The starting design is a 126-residue nanobody set against a probable molybdenum cofactor guanylyltransferase from Bacillales.

Target: MESTMLLLAGGKSSRMGVNKALLRIGDEVNISRVASELAKVSQDVLIITNTFDDYRFLQLPLVADLHKDHGPLGGLHAGLTASKTNLHFLTACDMPFVSAAAINEIIGNYQPAFDAVIPEINGRIQPLFAVYHKSCLPVLAECLMRQELKMSHFLDKLAVKIIKENDFKLYHDDPEYFQHLFFNMNTMEDYQEAIHINQKGLHIKDGGHEL

Starting nanobody: EVQLVESGGGVVQPGGSLRLSCAASGFTFSKNIMYWYRQAAGIERELIASITSLGNTYYVDSVKGRFTISRDNSENTMYLQMNSLRAEDTGLYYCAKHKRRYYSHSSSSPDGFIVWGQGTLVTVSS

Modelled complex:
């Protein structure tokens, strides 16, 4: 089943005081790293943003979120509406070390009875690193219309398949690398840790030139 | 006990129409999202349409514009109006609802998560 990658590049504020999408980790801008990894999964990559000029350099399709200030539900709605495929992978720039291999495993867990496939890693669900089927659209529209903007309210209305660490081949093959995939960058301390992780090269693509 | 009973299937010529019904009992129908699936021979059941408690609808591309899902909450009944039928629409049509409102862990089968009706057969033949 063909899929579209949805990259959220919007948000009102950051605990970091800067746009984390535009921070550099090593030789790359963070959002460029994430977008490049998504492109390994699908040629259909959409950037969801309301600041087109900030991301024009990516030379990828830009999609406006018409439900401003409605958080990730507005962005997901915009992406699903603009997409030409039925299956979607949603991510944001707060996970700088995302992996095409992990994304493909999550997509491979999709079954037609479900609206979404969501990882639960270290006891926490990852709804902004997850698969959403286009069948989510009427539920999203309903949530946005009612101003029920919490992700939990949206998910409560869906058929959600939860997958855990043990459901990933990658977890069994390289558990240290697997843990770095789910590293979240929300503070300047996290950014310094991201730089450290990148410098150590504790990922499958050891050596920096291997893909 | 949750029960879903489909009716309205039959044999029809290409270009024809059928209206399927799903009579529901054993749960608060008006608060549940309701689904139509179909299963052609040798293929997994596929979602074809859904309708939320407020009447928002979803259709897969292959039926969009030809099929209309609707519900009557006062009668606990869901409908599928099928127009401009094609040979590819032949199959067993199931009404469904989810047992839980949100999470299913890594089960090998959606049957542990979804309540199915028995199905109603639609045959489109010249």

Numbering runs sequentially along each chain, not by an antibody scheme. The nanobody's CDR2 lies along the target helix bearing P138 and E142. Its CDR3 pairs with the target strand at V160 and I162 and touches the neighboring loops at A113, F114 and A159. All structures and outcomes here are computed predictions, untested by experiment.

Every substitution is in the nanobody, and each candidate is compared with its parent, the best design so far.

## Candidate 1

T to I at position 52, S to A at 104 and S to R at 106 together score far below the parent. No reliable pose emerges to explain why. Isoleucine cannot make T52's hydrogen bond to target E142, which may contribute.

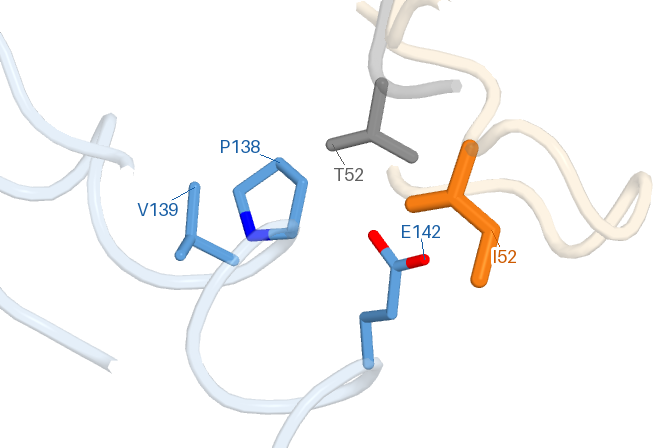
T to I at position 52 near target P138, V139 and E142, with the old side chain gray, the new orange and target residues blue. The close-ups each come from a single predicted structure, whose polar contacts are dashed; the description keeps to bonds found in a majority of the models.

## Candidate 2

N to F at position 56 scores far above the parent and is carried forward. Asparagine touches only P138 on the target, whereas the ring also reaches A141, E142 and M145. Covering more of this largely nonpolar helix face probably explains the gain.

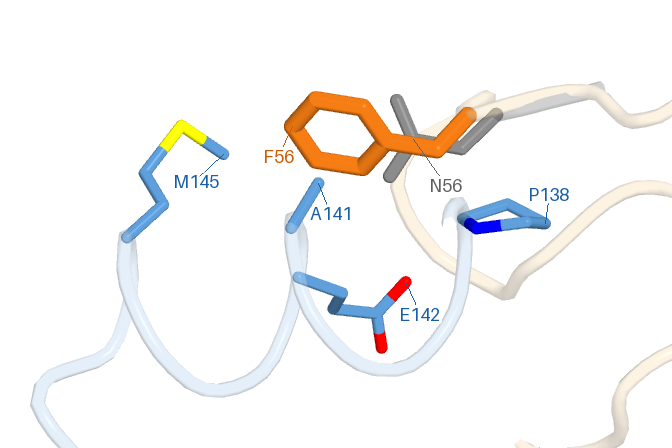
N to F at position 56, with target P138, A141, E142 and M145.

## Candidate 3

With I to N at position 33, L to D at 54 and F to L at 56, the nanobody is predicted to bind far more weakly. N33 only grazes target V139 and K157, where isoleucine packs, and L56 falls short of target M145. D54 forms a salt bridge with target R146 but sits near the like-charged E142. Lost packing and repulsion could both matter.

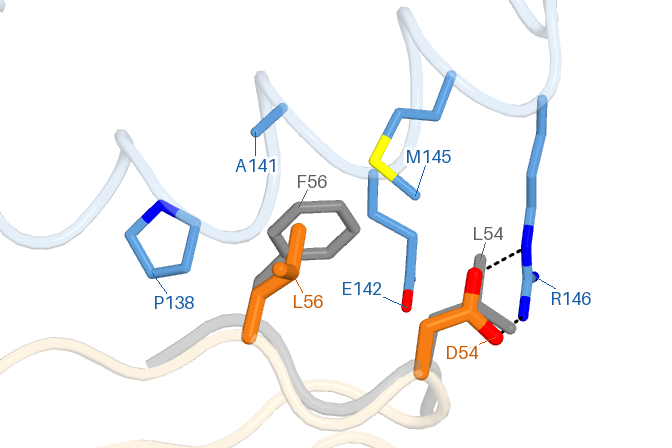
F to L at position 56 and L to D at 54, with target P138, E142, M145 and R146.

## Candidate 4

I to L at position 33 and Y to L at 102 score about level with the parent, which stays. L33 packs loosely, and L102 touches target V160 and I162 without the earlier backbone hydrogen bonds. New contacts, including a hydrogen bond from binder Y35 to target D115, may compensate.

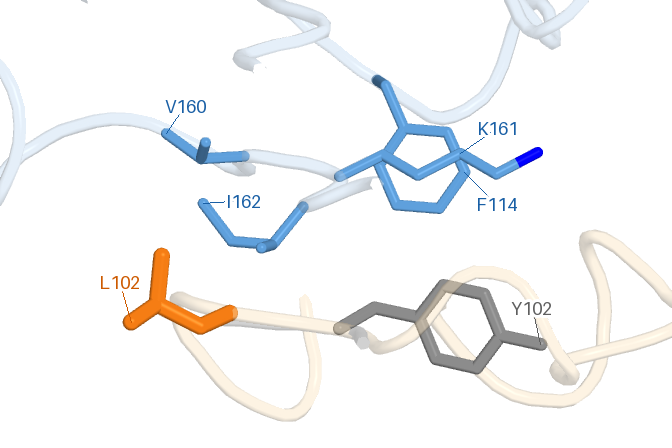
Y to L at position 102, with target F114, V160, K161 and I162.

## Candidate 5

H to P at position 98 and S to G at 109 score above the parent, and both are kept. Residue 98 shifts from target A159 to L158, while binder Y35 gains hydrogen bonds to target D115 and the A159 backbone. Residue 109 has no steady contact either way. The pair may reshape CDR3 favorably, but their effects cannot be separated.

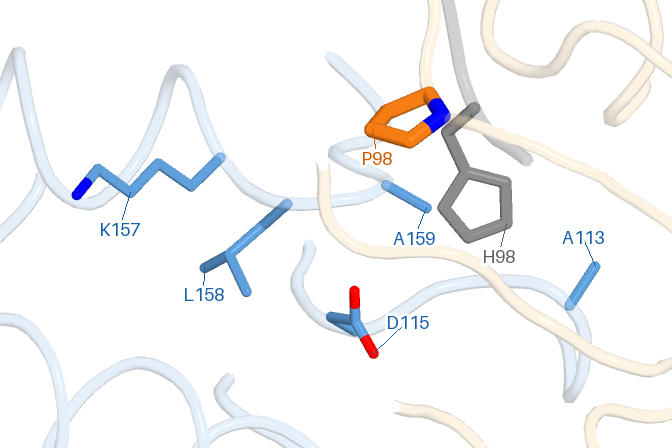
H to P at position 98, with target D115, L158 and A159.

## Candidate 6

Combining I to Q at position 33, T to H at 52 and H to Q at 105 puts the candidate far below the parent. Its placement on the target is uncertain. Of the replaced residues, only T52 is firmly engaged, at target P138, V139 and E142, so histidine may fit poorly there.

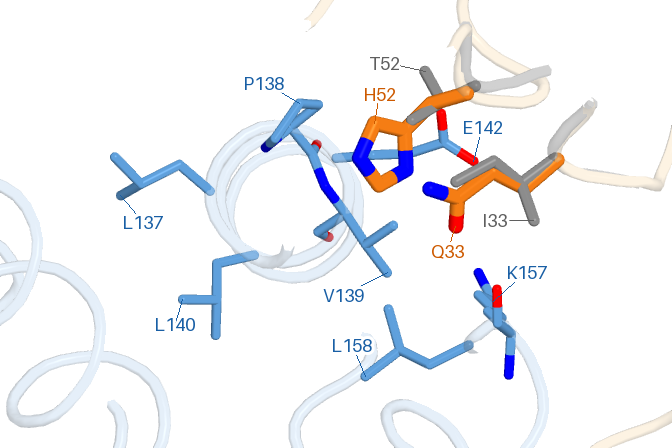
T to H at position 52 and I to Q at 33, laid onto the parent's pose near target P138, V139, E142 and K157.

## Candidate 7

Weaker binding is predicted for S to N at position 53, L to D at 54 and F to L at 113. N53 loses serine's side-chain hydrogen bonds to target E142 and R146, and D54 again meets both charges. L113 no longer reaches target K161 or I162. Any of these could account for the drop.

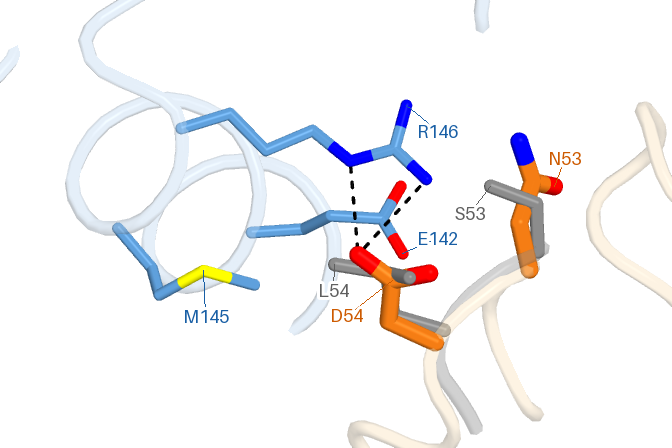
L to D at position 54 and S to N at 53, with target E142, M145 and R146.

## Candidate 8

Y to Q at position 103 and S to N at 106 make little difference and are not kept. Y103 only brushes target E120 and K164, and neither new residue holds a contact, so there seems little to lose.

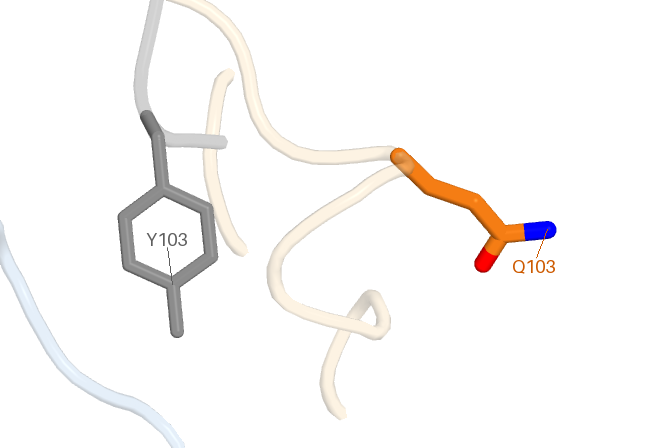
Y to Q at position 103, with the parent laid onto the new pose and no target residue close enough to draw.

## Candidate 9

S to E at position 53 and P to W at 98 score on a par with the parent, which is retained. E53 trades hydrogen bonds for a salt bridge to target R146. W98 lies against target A113, F114 and A159, but binder Y35 loses its hold on that last residue. Gains and losses appear to cancel.

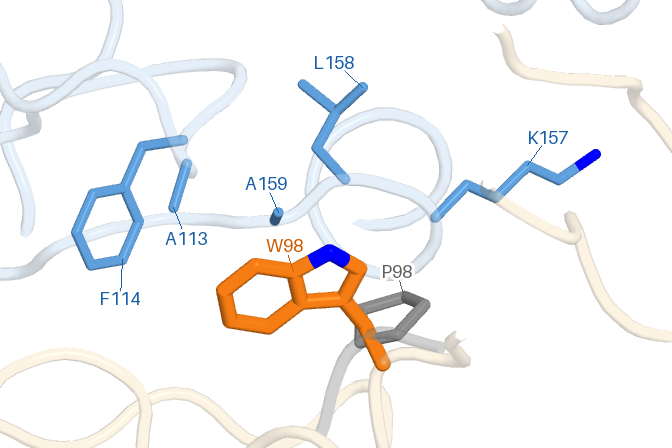
P to W at position 98, with target A113, F114, L158 and A159.

## Candidate 10

S to N at position 53, R to N at 101 and S to E at 107 score far below the parent. N53 all but loses target E142. N101 exchanges a salt bridge to target D156 for hydrogen bonds to the nearby backbone, and E107 makes no lasting contact. Asparagine at 53 is again suspect, though not isolated.

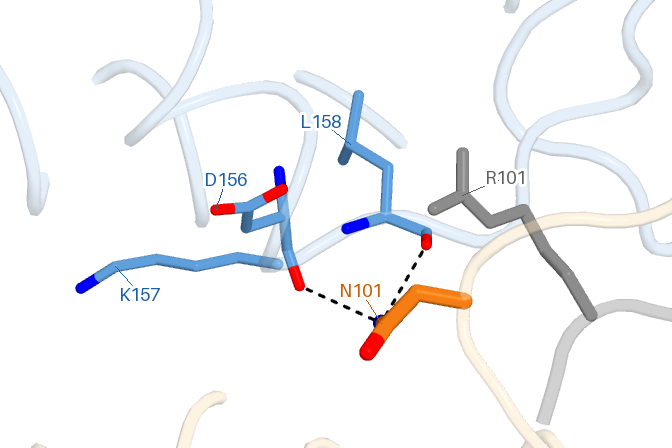
R to N at position 101, with the parent laid onto the new pose near target D156, K157 and L158.

## Candidate 11

Y to N at position 35 and S to I at 108 leave predicted binding about unchanged, and the parent stays. N35 gives up tyrosine's contacts with target D115 and A159, while residue 108 remains unengaged. Those hydrogen bonds apparently add little, perhaps because water serves as well.

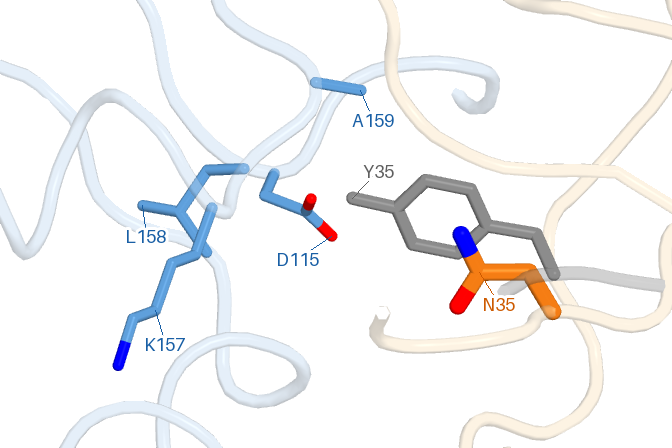
Y to N at position 35, with target D115 and A159.

## Candidate 12

With S to L at position 50 and S to H at 108, the candidate scores below the parent. Serine only skims target P138, whereas leucine presses against it and S135. H108 finds no steady partner. The added contact does not explain the decline.

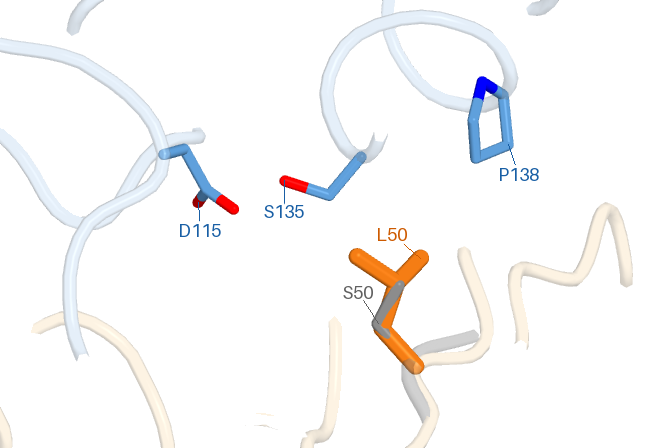
S to L at position 50, with target D115, S135 and P138.

## Candidate 13

F to P at position 56, G to N at 109 and F to I at 113 are predicted to weaken binding greatly. P56 retains only target P138, I113 loses target K161 and I162, and N109 stays unengaged. Given candidate 2, losing the ring at 56 is the likeliest cause.

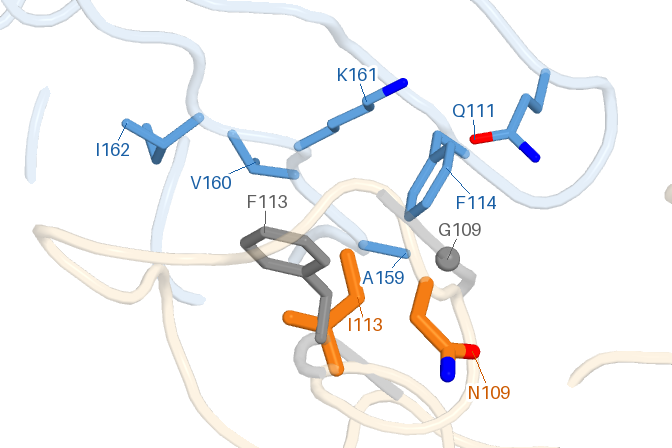
F to I at position 113 and G to N at 109, with target F114, V160, K161 and I162.

## Candidate 14

Y to W at position 35, R to I at 101 and F to V at 113 give a candidate predicted to bind more tightly, which becomes the parent. W35 rests against target L158 and A159, giving up tyrosine's hydrogen bonds. I101 loses the salt bridge to target D156, and V113 keeps target F114 while leaving the strand for A159. The broad indole may suit this nonpolar patch, but no single substitution can take the credit.

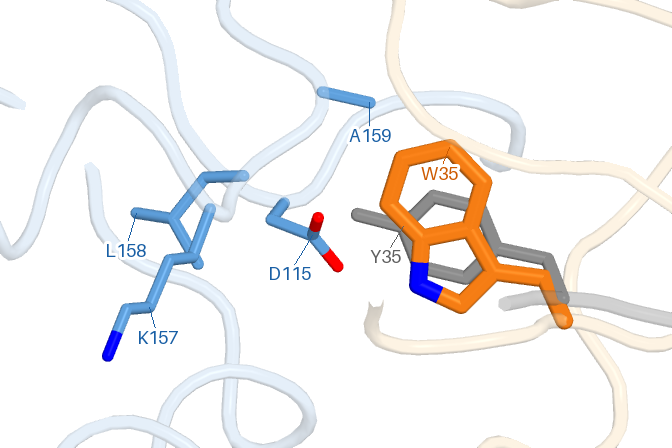
Y to W at position 35, with target D115, L158 and A159.

## Candidate 15

W to I at position 35 and I to W at 114 score far below the parent. I35 loses target L158 and A159, while W114 touches A159 just as isoleucine does. Lost packing may matter, but candidate 11 tolerates a small residue at 35, so bulk at 114 is also suspect.

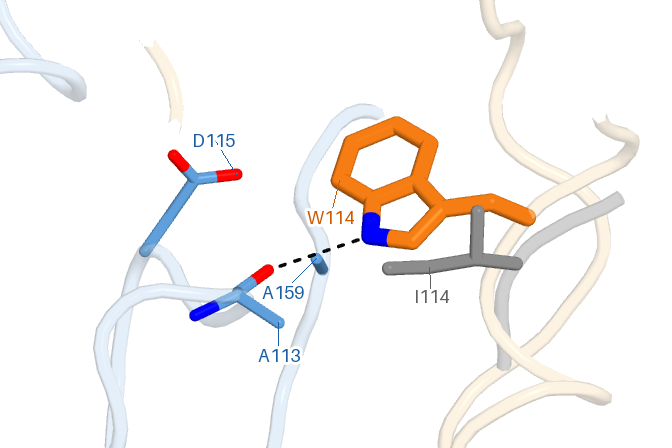
I to W at position 114, with target A113, D115 and A159.

## The resulting design

Candidate 14 is the best overall, scoring far above the start with a confidently predicted interface. It carries W35, F56, P98, I101, G109 and V113.

Sequence: EVQLVESGGGVVQPGGSLRLSCAASGFTFSKNIMWWYRQAAGIERELIASITSLGFTYYVDSVKGRFTISRDNSENTMYLQMNSLRAEDTGLYYCAKPKRIYYSHSSSGPDGVIVWGQGTLVTVSS

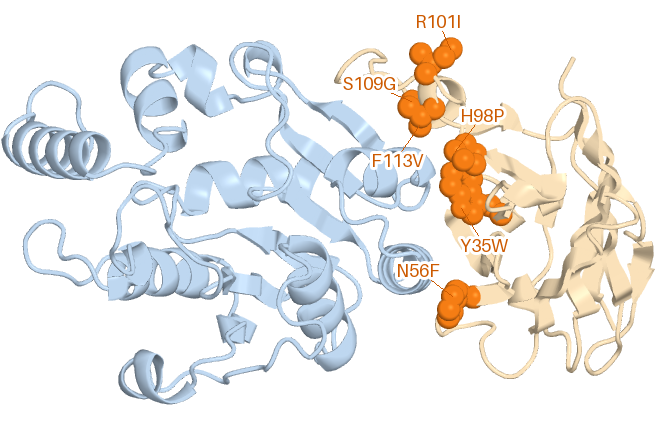
The whole complex, with the target pale blue, the nanobody pale orange and side chains that differ from the start as orange spheres.

On the target helix, the predictions most clearly favor an aromatic ring at binder position 56, spanning target P138 to M145. Beside it, they favor the binder's small hydroxyl residues T52 and S53, hydrogen-bonded to target E142, and nonpolar L54, with Y58 covering the start of the helix.

At the target loops around F114 and A159, the favored binder combination is hydrophobic: a large W35 with aliphatic V113 and I114. Framework Y37 adds a hydrogen bond to the backbone of target A113. A salt bridge to target D156 appears dispensable, and binder positions 106 to 109 offer no steady contact.

The predictions disfavor losing the ring at 56, larger side chains at 50, 52 or 114, asparagine at 53 and aspartate at 54, although these cautions rest largely on substitutions made in combination.